# A nanobody against a Flammeovirga nucleotidyltransferase

The target is a nucleotidyltransferase from Flammeovirga, possibly a single domain of the protein. Its binding site is largely helical and mixes hydrophobic side chains with charged ones. Every structure and outcome here comes from computational prediction, and none from an experiment.

Target sequence: MDNFKELRWRERFQDLSKSFNKLEVALKRDHSDEIIRAGIIQFFEMTFELSWKTLKDYLESEGYEVKSPRATIQQAYQISVIKEGHQWIDALNKRNLMAHTYDEDLSLEAIHLIEKEYILLLRDLIKFFENEQ

Starting nanobody: QVQLVESGGGLVQAGGSLRLSCAASGITFRLNIMAWYRQDPGKQRALVARIGLFGITKYDDSVKGRFTISRDNAKNTVHLQMNSLKPEDTAVYYCNAGELFGTLSYWGQGTQVTVSS

Modelled complex:
């Protein structure tokens, strides 16, 4: 176990936790407000990026070599760090595209997808890391 | 292989009703935005109605209050209930599926709706 890699994922996990809290707070606001929707999407993108990078750092501390977000998610699923590999890949594919829509109906669909599906993925991962501390 | 199969088109008198159906296979239906488009000769396909993953709908202004889009995720079907039909609703109607923010979309072969005066 590489002590530098252990410290790196634990430090990044603190940032992930802060970002996740901001996302949860933002999701409680009025989704009909365009500025609120933009904030939710931004916090989701930040939180999702921190989640897979923390996961990458964790896997490297456990001796795995992963070079991409997709490889990181696949390896994490293979060793049961995450349970819903297909949903994680779906989130990976959509994360960059949410901020580019000007269509209110599609923006609301994205917010519902974050609220009803993706937040659960992130929460489960955070619980996993809390137990590994 | 993706397949979208429309049904329910036909000839109807003005003021009448039709119900279009689209059966989908080869896609993860619940993760697709479903839509009905229409095409007039020589024109590009135009959105008639759209329904998102969580049921959020959008309608062309010309059909609001007359048409209702719905989806059944258990049966992988989308429907367009067309009421108070007018001659100007005459067109070929296409079922369309696409993932939220995806670049690929899939089309059915179309079904003719003809509204006589």
């Amino acid at each position: 176990m590489d002590n530098f890699k252990e410290l790196r994922w634990r430090e990044r996990f603190q940032d992930l936790s802060k970002s996740f809290n901001k996302l949860e707070v933002a999701l409680k606001r009025d989704h009909s407000d365009e500025i609120i929707r933009a904030g939710i999407i931004q916090f989701f993108e930040m939180t999702f990026e921190l989640s897979w990078k923390t996961l990458k750092d964790y896997l490297e501390s456990e001796g795995y070599e992963v070079k991409s977000p997709r490889a990181t998610i696949q390896q994490a699923y293979q060793i049961s760090v995450i349970k819903e590999g297909h949903q994680w890949i779906d989130a990976l594919n959509k994360r960059n595209l949410m901020a580019h829509t000007y269509d209110e109906d599609l923006s609301l669909e994205a917010i519902h997808l974050i609220e009803k599906e993706y937040i659960l993925l992130l929460r489960d991962l955070i619980k996993f890391f809390e137990n590994e501390q | 292989q993706v397949q979208l199969v429309e049904s329910g088109g036909g000839l109807v008198q003005a003021g009448g009703s039709l119900r279009l159906s689209c059966a989908a296979s080869g896609i993860t239906f619940r993760l697709n935005i479903m839509a009905w488009y229409r095409q007039d000769p020589g024109k590009q396909r135009a959105l008639v109605a759209r329904i998102g993953l969580f049921g959020i709908t959008k309608y062309d202004d010309s059909v609001k209050g007359r048409f209702t889009i719905s989806r059944d995720n258990a049966k992988n079907t989308v429907h367009l209930q067309m009421n108070s039909l007018k001659p100007e609703d005459t067109a070929v109607y296409y079922c369309n599926a696409g993932e939220l923010f995806g670049t690929l979309s899939y089309w059915g072969q179309g079904t003719q709706v003809t509204v006589s005066s």

Numbering is sequential along each chain and follows no antibody scheme. In the starting model, the binder's CDR2 residues L53, F54 and I56 gather around target E109, while R50 and K58 meet an acidic patch at target D103 and D105. In CDR3, L100 and F101 cover mostly nonpolar surface, and in CDR1, R30 pairs with target E117.

All substitutions are in the binder. Each mutant is built from and compared with the incumbent, the best design so far.

## F101N

With F101N, the modelled interface deteriorates. The CDR3 phenylalanine rests on target L97, M98, T101 and A110, whereas the asparagine mutant has no reliable pose. A small polar amide is probably a poor cover for this greasy patch.

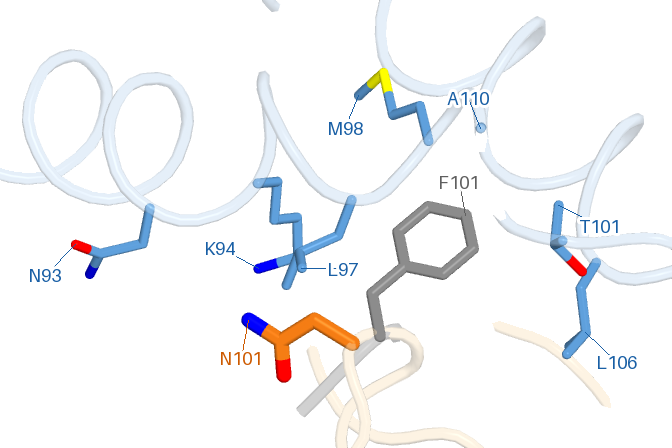
F101N laid onto the earlier pose near target L97, M98, T101 and A110, with the old side chain gray, the new one orange and target residues blue. Only one of the repeated predictions is pictured each time, with dashes for its possible hydrogen bonds; the description keeps to bonds found in a majority of the models.

## L53Y

L53Y also makes the modelled interface deteriorate. In CDR2, L53 lies against target L113 and hydrogen-bonds to E109 through its backbone. The mutant cannot be placed with confidence, perhaps because the bulky ring is hard to accommodate.

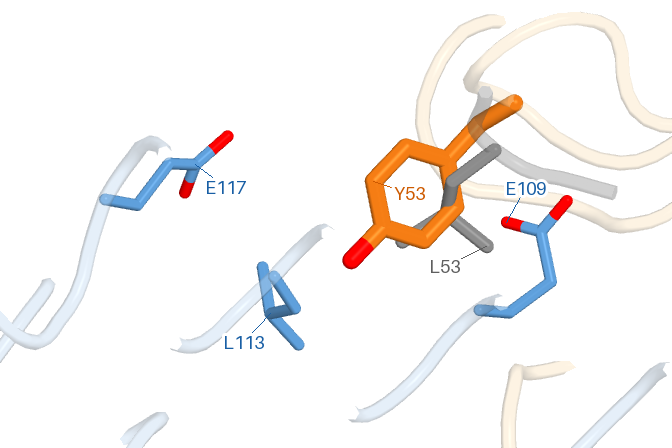
L53Y with target E109, L113 and E117.

## G52L

The modelled interface deteriorates under G52L. Glycine only grazes target E109, yet with leucine the binding mode becomes uncertain. This part of CDR2 may have no room for a side chain, or may need backbone angles that favor glycine.

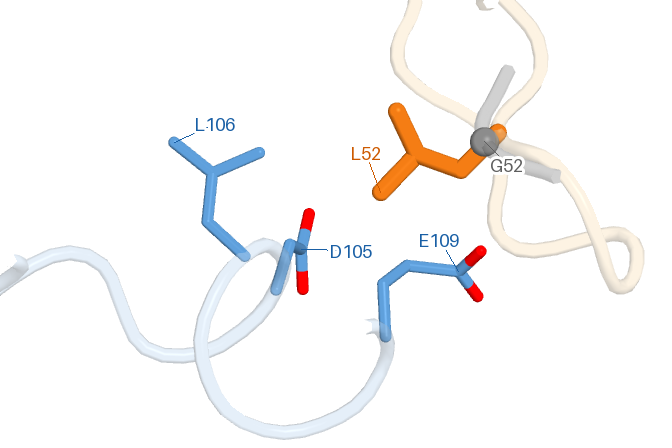
G52L with target D105, L106 and E109.

## L31F/I56L/F101Y

Combining L31F, I56L and F101Y causes the modelled interface to deteriorate. In the incumbent, L31 brushes target D90, I56 lies along D105, L108 and E109, and F101 covers the L97/M98 patch. The substitutions add bulk, shift a branch point and introduce a hydroxyl, respectively. No dependable pose results, and their effects cannot be separated.

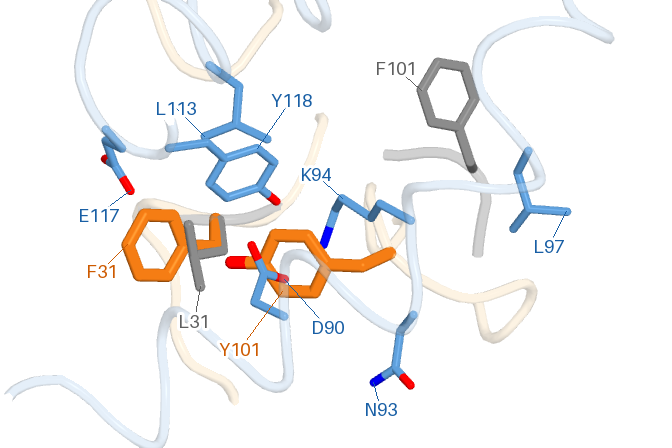
L31F and F101Y laid onto the earlier pose, with target D90, K94, L97 and L113.

## R30F/F101Y

Under R30F/F101Y, the modelled interface deteriorates. Phenylalanine cannot reproduce R30's salt bridge to target E117, and tyrosine brings a polar group to the patch under F101. Either could explain why the complex is poorly defined.

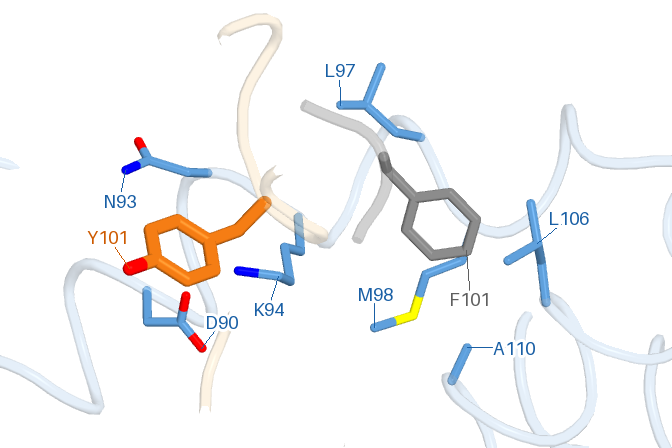
F101Y laid onto the earlier pose, with target K94, L97, M98 and A110.

## R50K/K58R/F101L

R50K/K58R/F101L makes the modelled interface deteriorate sharply. R50 forms salt bridges with target D103 and D105, K58 with D103, and F101 supplies nonpolar packing. The mutant keeps both charges but has no convincing pose. Arginine and lysine differ in reach and hydrogen-bond geometry, which may matter here, although the leucine confounds that reading.

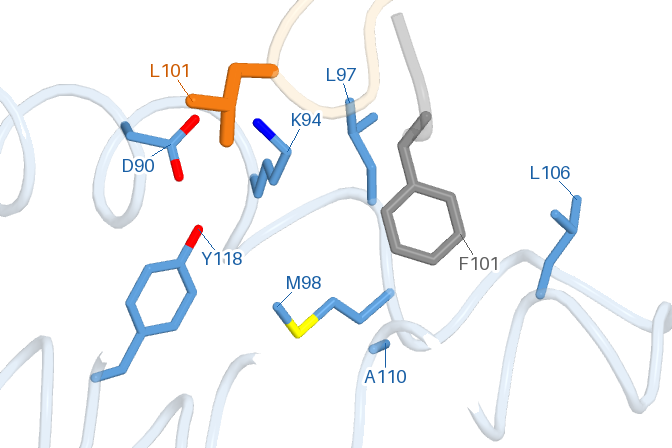
F101L laid onto the earlier pose, with target K94, L97, M98 and A110.

## F54Y/L100F/F101L

With F54Y/L100F/F101L, the modelled interface improves, and the mutant becomes the incumbent. Y54 keeps the backbone hydrogen bond to target E109 and the packing on H112, L113 and K116, though it no longer packs on E109. F100 retains leucine's contacts with L106 and E109 and extends to A110 and L113. L101 stays on L97 and M98, trading T101 and A110 for K94.

The larger residue at 100 and the smaller one at 101 may share the nonpolar surface more effectively, but no single substitution can take the credit. Leucine at 101 is evidently acceptable in this setting.

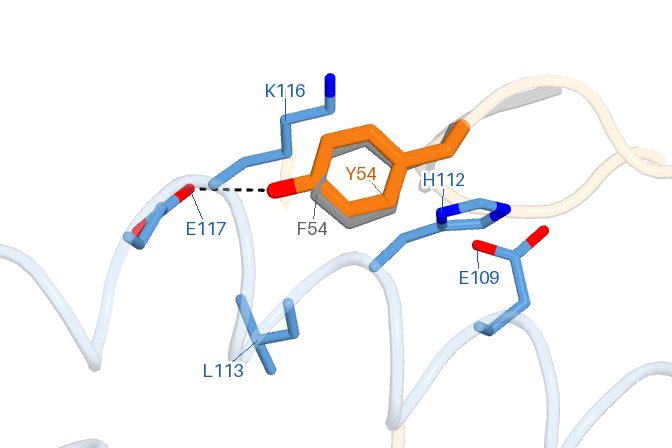
F54Y with target E109, H112, L113, K116 and E117.

## G52A

G52A causes the modelled interface to deteriorate. Just one methyl group, added where glycine skims target E109, leaves the pose in doubt. Together with G52L, this suggests a need for glycine's small size or backbone freedom.

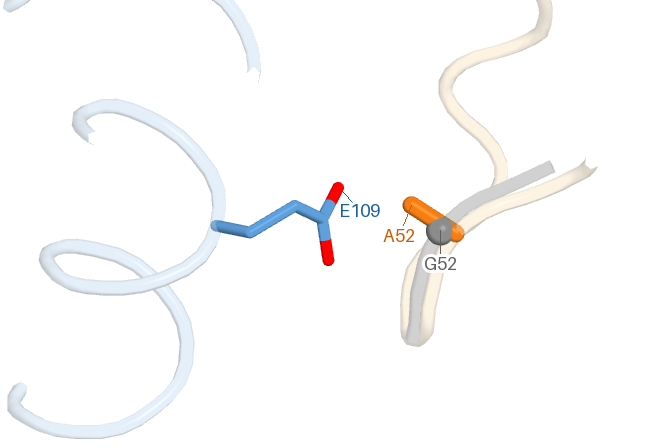
G52A beside target E109.

## R30T/I33N

The modelled interface deteriorates markedly with R30T/I33N. Threonine lacks the charge with which R30 pairs with target E117, and asparagine puts a polar group where I33 lightly touches L106. The mutant finds no settled position, and either CDR1 change could be responsible.

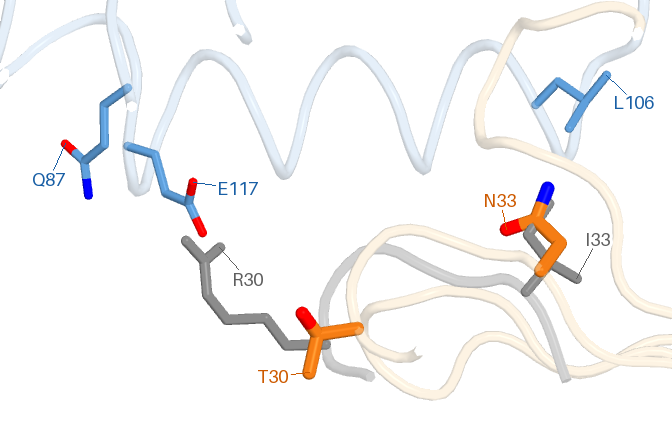
R30T and I33N with target Q87, L106 and E117.

## L101E

On substituting L101E, the modelled interface deteriorates severely. Leucine packs against target K94, L97 and M98, while glutamate yields no trustworthy pose. The nearby lysine apparently cannot offset the cost of placing a charge on this patch. As with asparagine, the inference is that position 101 needs a hydrophobic side chain.

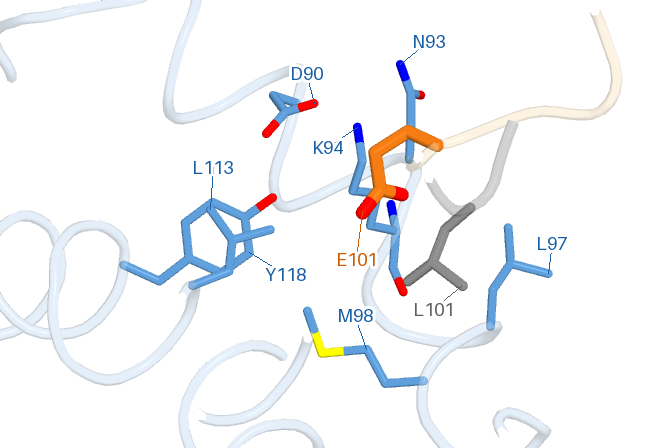
L101E laid onto the earlier pose, with target K94, L97 and M98.

## L53P

L53P improves the modelled interface greatly and is carried forward. Proline has no amide hydrogen, and the backbone hydrogen bond from position 53 to target E109 gives way to packing on that residue. Binder G55 now makes a backbone hydrogen bond to E109, and Y54 packs on it too. R50 gains contact with target L106 as F100 loses it.

Proline restricts the backbone, so it plausibly holds CDR2 in a shape that fits around the glutamate. A better-arranged loop can be worth more than one hydrogen bond.

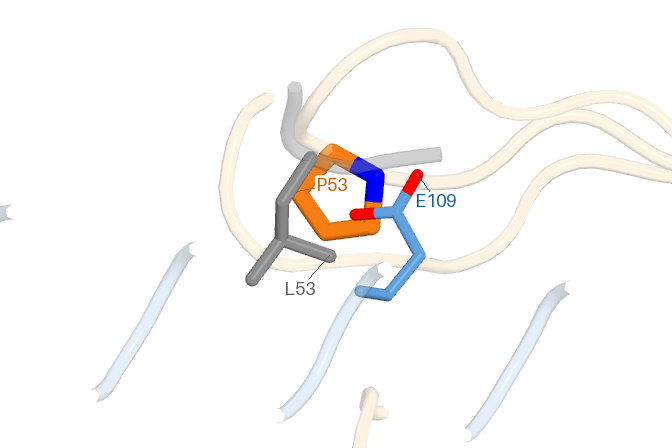
L53P beside target E109.

## P53E

With P53E, the modelled interface deteriorates steeply. The backbone hydrogen bond from position 53 to target E109 returns, as does F100's contact with L106. However, the proline ring is gone, and the new carboxylate lies close to target E117. Charge repulsion and a looser loop probably outweigh the recovered contacts.

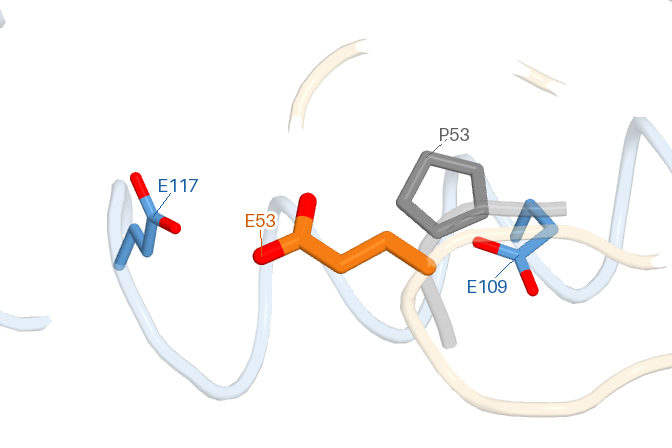
P53E with target E109 and E117.

## P53E/G55A

P53E/G55A likewise makes the modelled interface deteriorate heavily. E53 again bonds to target E109 and approaches the like-charged E117, and F100 regains L106. A55 loses glycine's backbone hydrogen bond to E109 and keeps only a glancing contact. Since P53E alone is already very costly, the alanine's share is unclear.

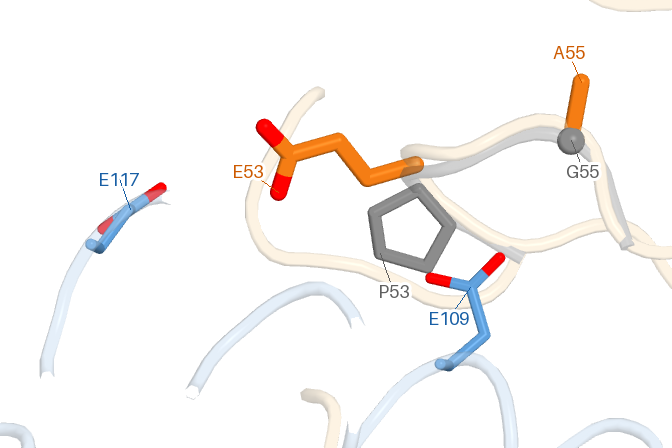
P53E and G55A with target E109 and E117.

## R50K/G55K/F100Y

The modelled interface deteriorates badly with R50K/G55K/F100Y. The changes strike R50's salt bridges to target D103 and D105, G55's backbone bond to E109, and F100's packing on E109, A110 and L113. No credible pose emerges. Both mutants containing R50K fare very poorly, but neither isolates it.

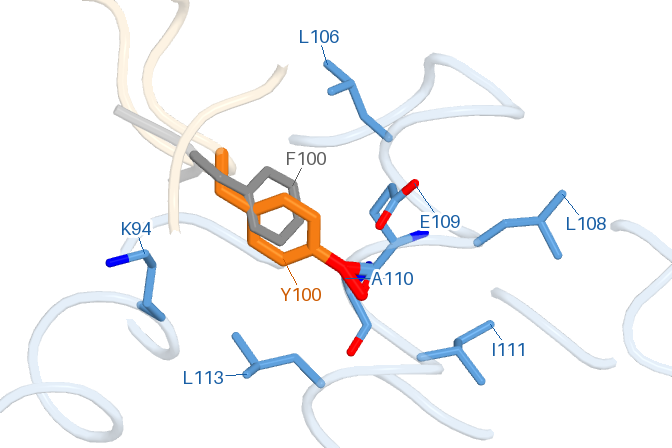
F100Y with target L106, E109, A110 and L113.

## I33V

I33V makes the modelled interface deteriorate. Isoleucine and valine both make only marginal contact with target L106, so the contacts do not explain the result. The missing carbon might help support the binder's own loops.

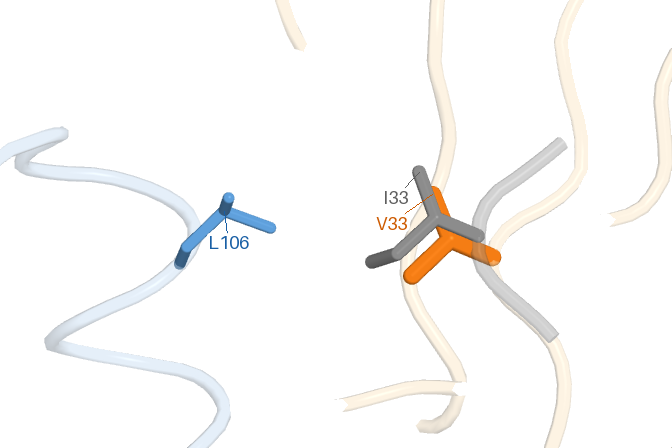
I33V beside target L106.

## T28I/L31K

With T28I/L31K, the modelled interface improves, and this mutant takes over as incumbent. Neither CDR1 position holds a persistent contact with the target before or after. An indirect effect on loop shape or overall charge is possible, but the contacts offer no explanation, and the two substitutions are not tested separately.

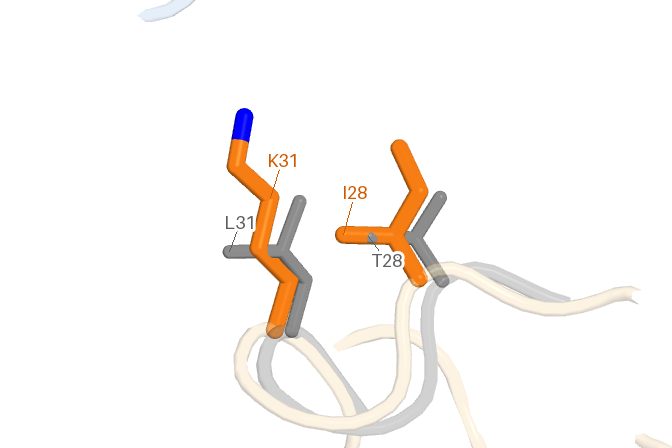
T28I and L31K, with no target residue near enough to be drawn.

## G52D/P53L/Y54I

Under G52D/P53L/Y54I, the modelled interface deteriorates drastically, and the pose is indeterminate. Aspartate replaces the glycine beside target E109, and leucine removes the proline that packs on it. Isoleucine replaces a tyrosine that lies on E109, H112, L113 and K116 and, in the incumbent, also hydrogen-bonds to E117. Earlier mutants give reason to suspect the first two changes, so the cost of Y54I is unknown.

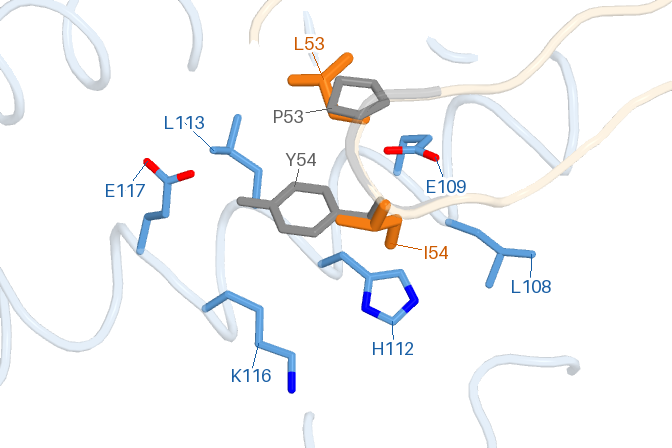
P53L and Y54I laid onto the earlier pose, with target E109, H112, L113, K116 and E117.

## The final design

The best design carries T28I/L31K/L53P/F54Y/L100F/F101L. Its modelled interface is confidently predicted and greatly improved over the start.

Final nanobody: QVQLVESGGGLVQAGGSLRLSCAASGIIFRKNIMAWYRQDPGKQRALVARIGPYGITKYDDSVKGRFTISRDNAKNTVHLQMNSLKPEDTAVYYCNAGEFLGTLSYWGQGTQVTVSS

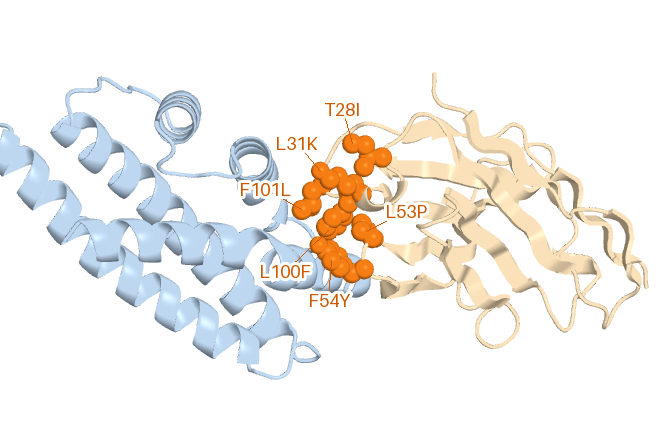
The final complex, with the target pale blue, the binder pale orange and side chains that differ from the start as orange spheres.

## What this target wants

The predictions favor a CDR2 loop fitted around target E109, with glycine at binder position 52, proline at 53, and backbone hydrogen bonds from Y54, G55 and I56. The aromatic ring at 54 covers target H112, L113 and K116, and the aliphatic I56 lies along D105 and L108. Binder R50 and K58 supply positive charge to the target's D103/D105 patch, and the predictions give no support for exchanging them, though neither is changed alone.

In CDR3, the predictions favor hydrophobic side chains: phenylalanine at 100 over target A110 and L113, paired with leucine at 101 over K94, L97 and M98. In CDR1, they favor retaining I33 and adding the I28/K31 pair, for reasons the contacts do not reveal.

They disfavor even a small side chain at binder position 52, tyrosine or glutamate at 53, and asparagine or glutamate at 101. More broadly, the models argue for keeping negative charge away from target E117 and polar groups off the L97/M98 patch.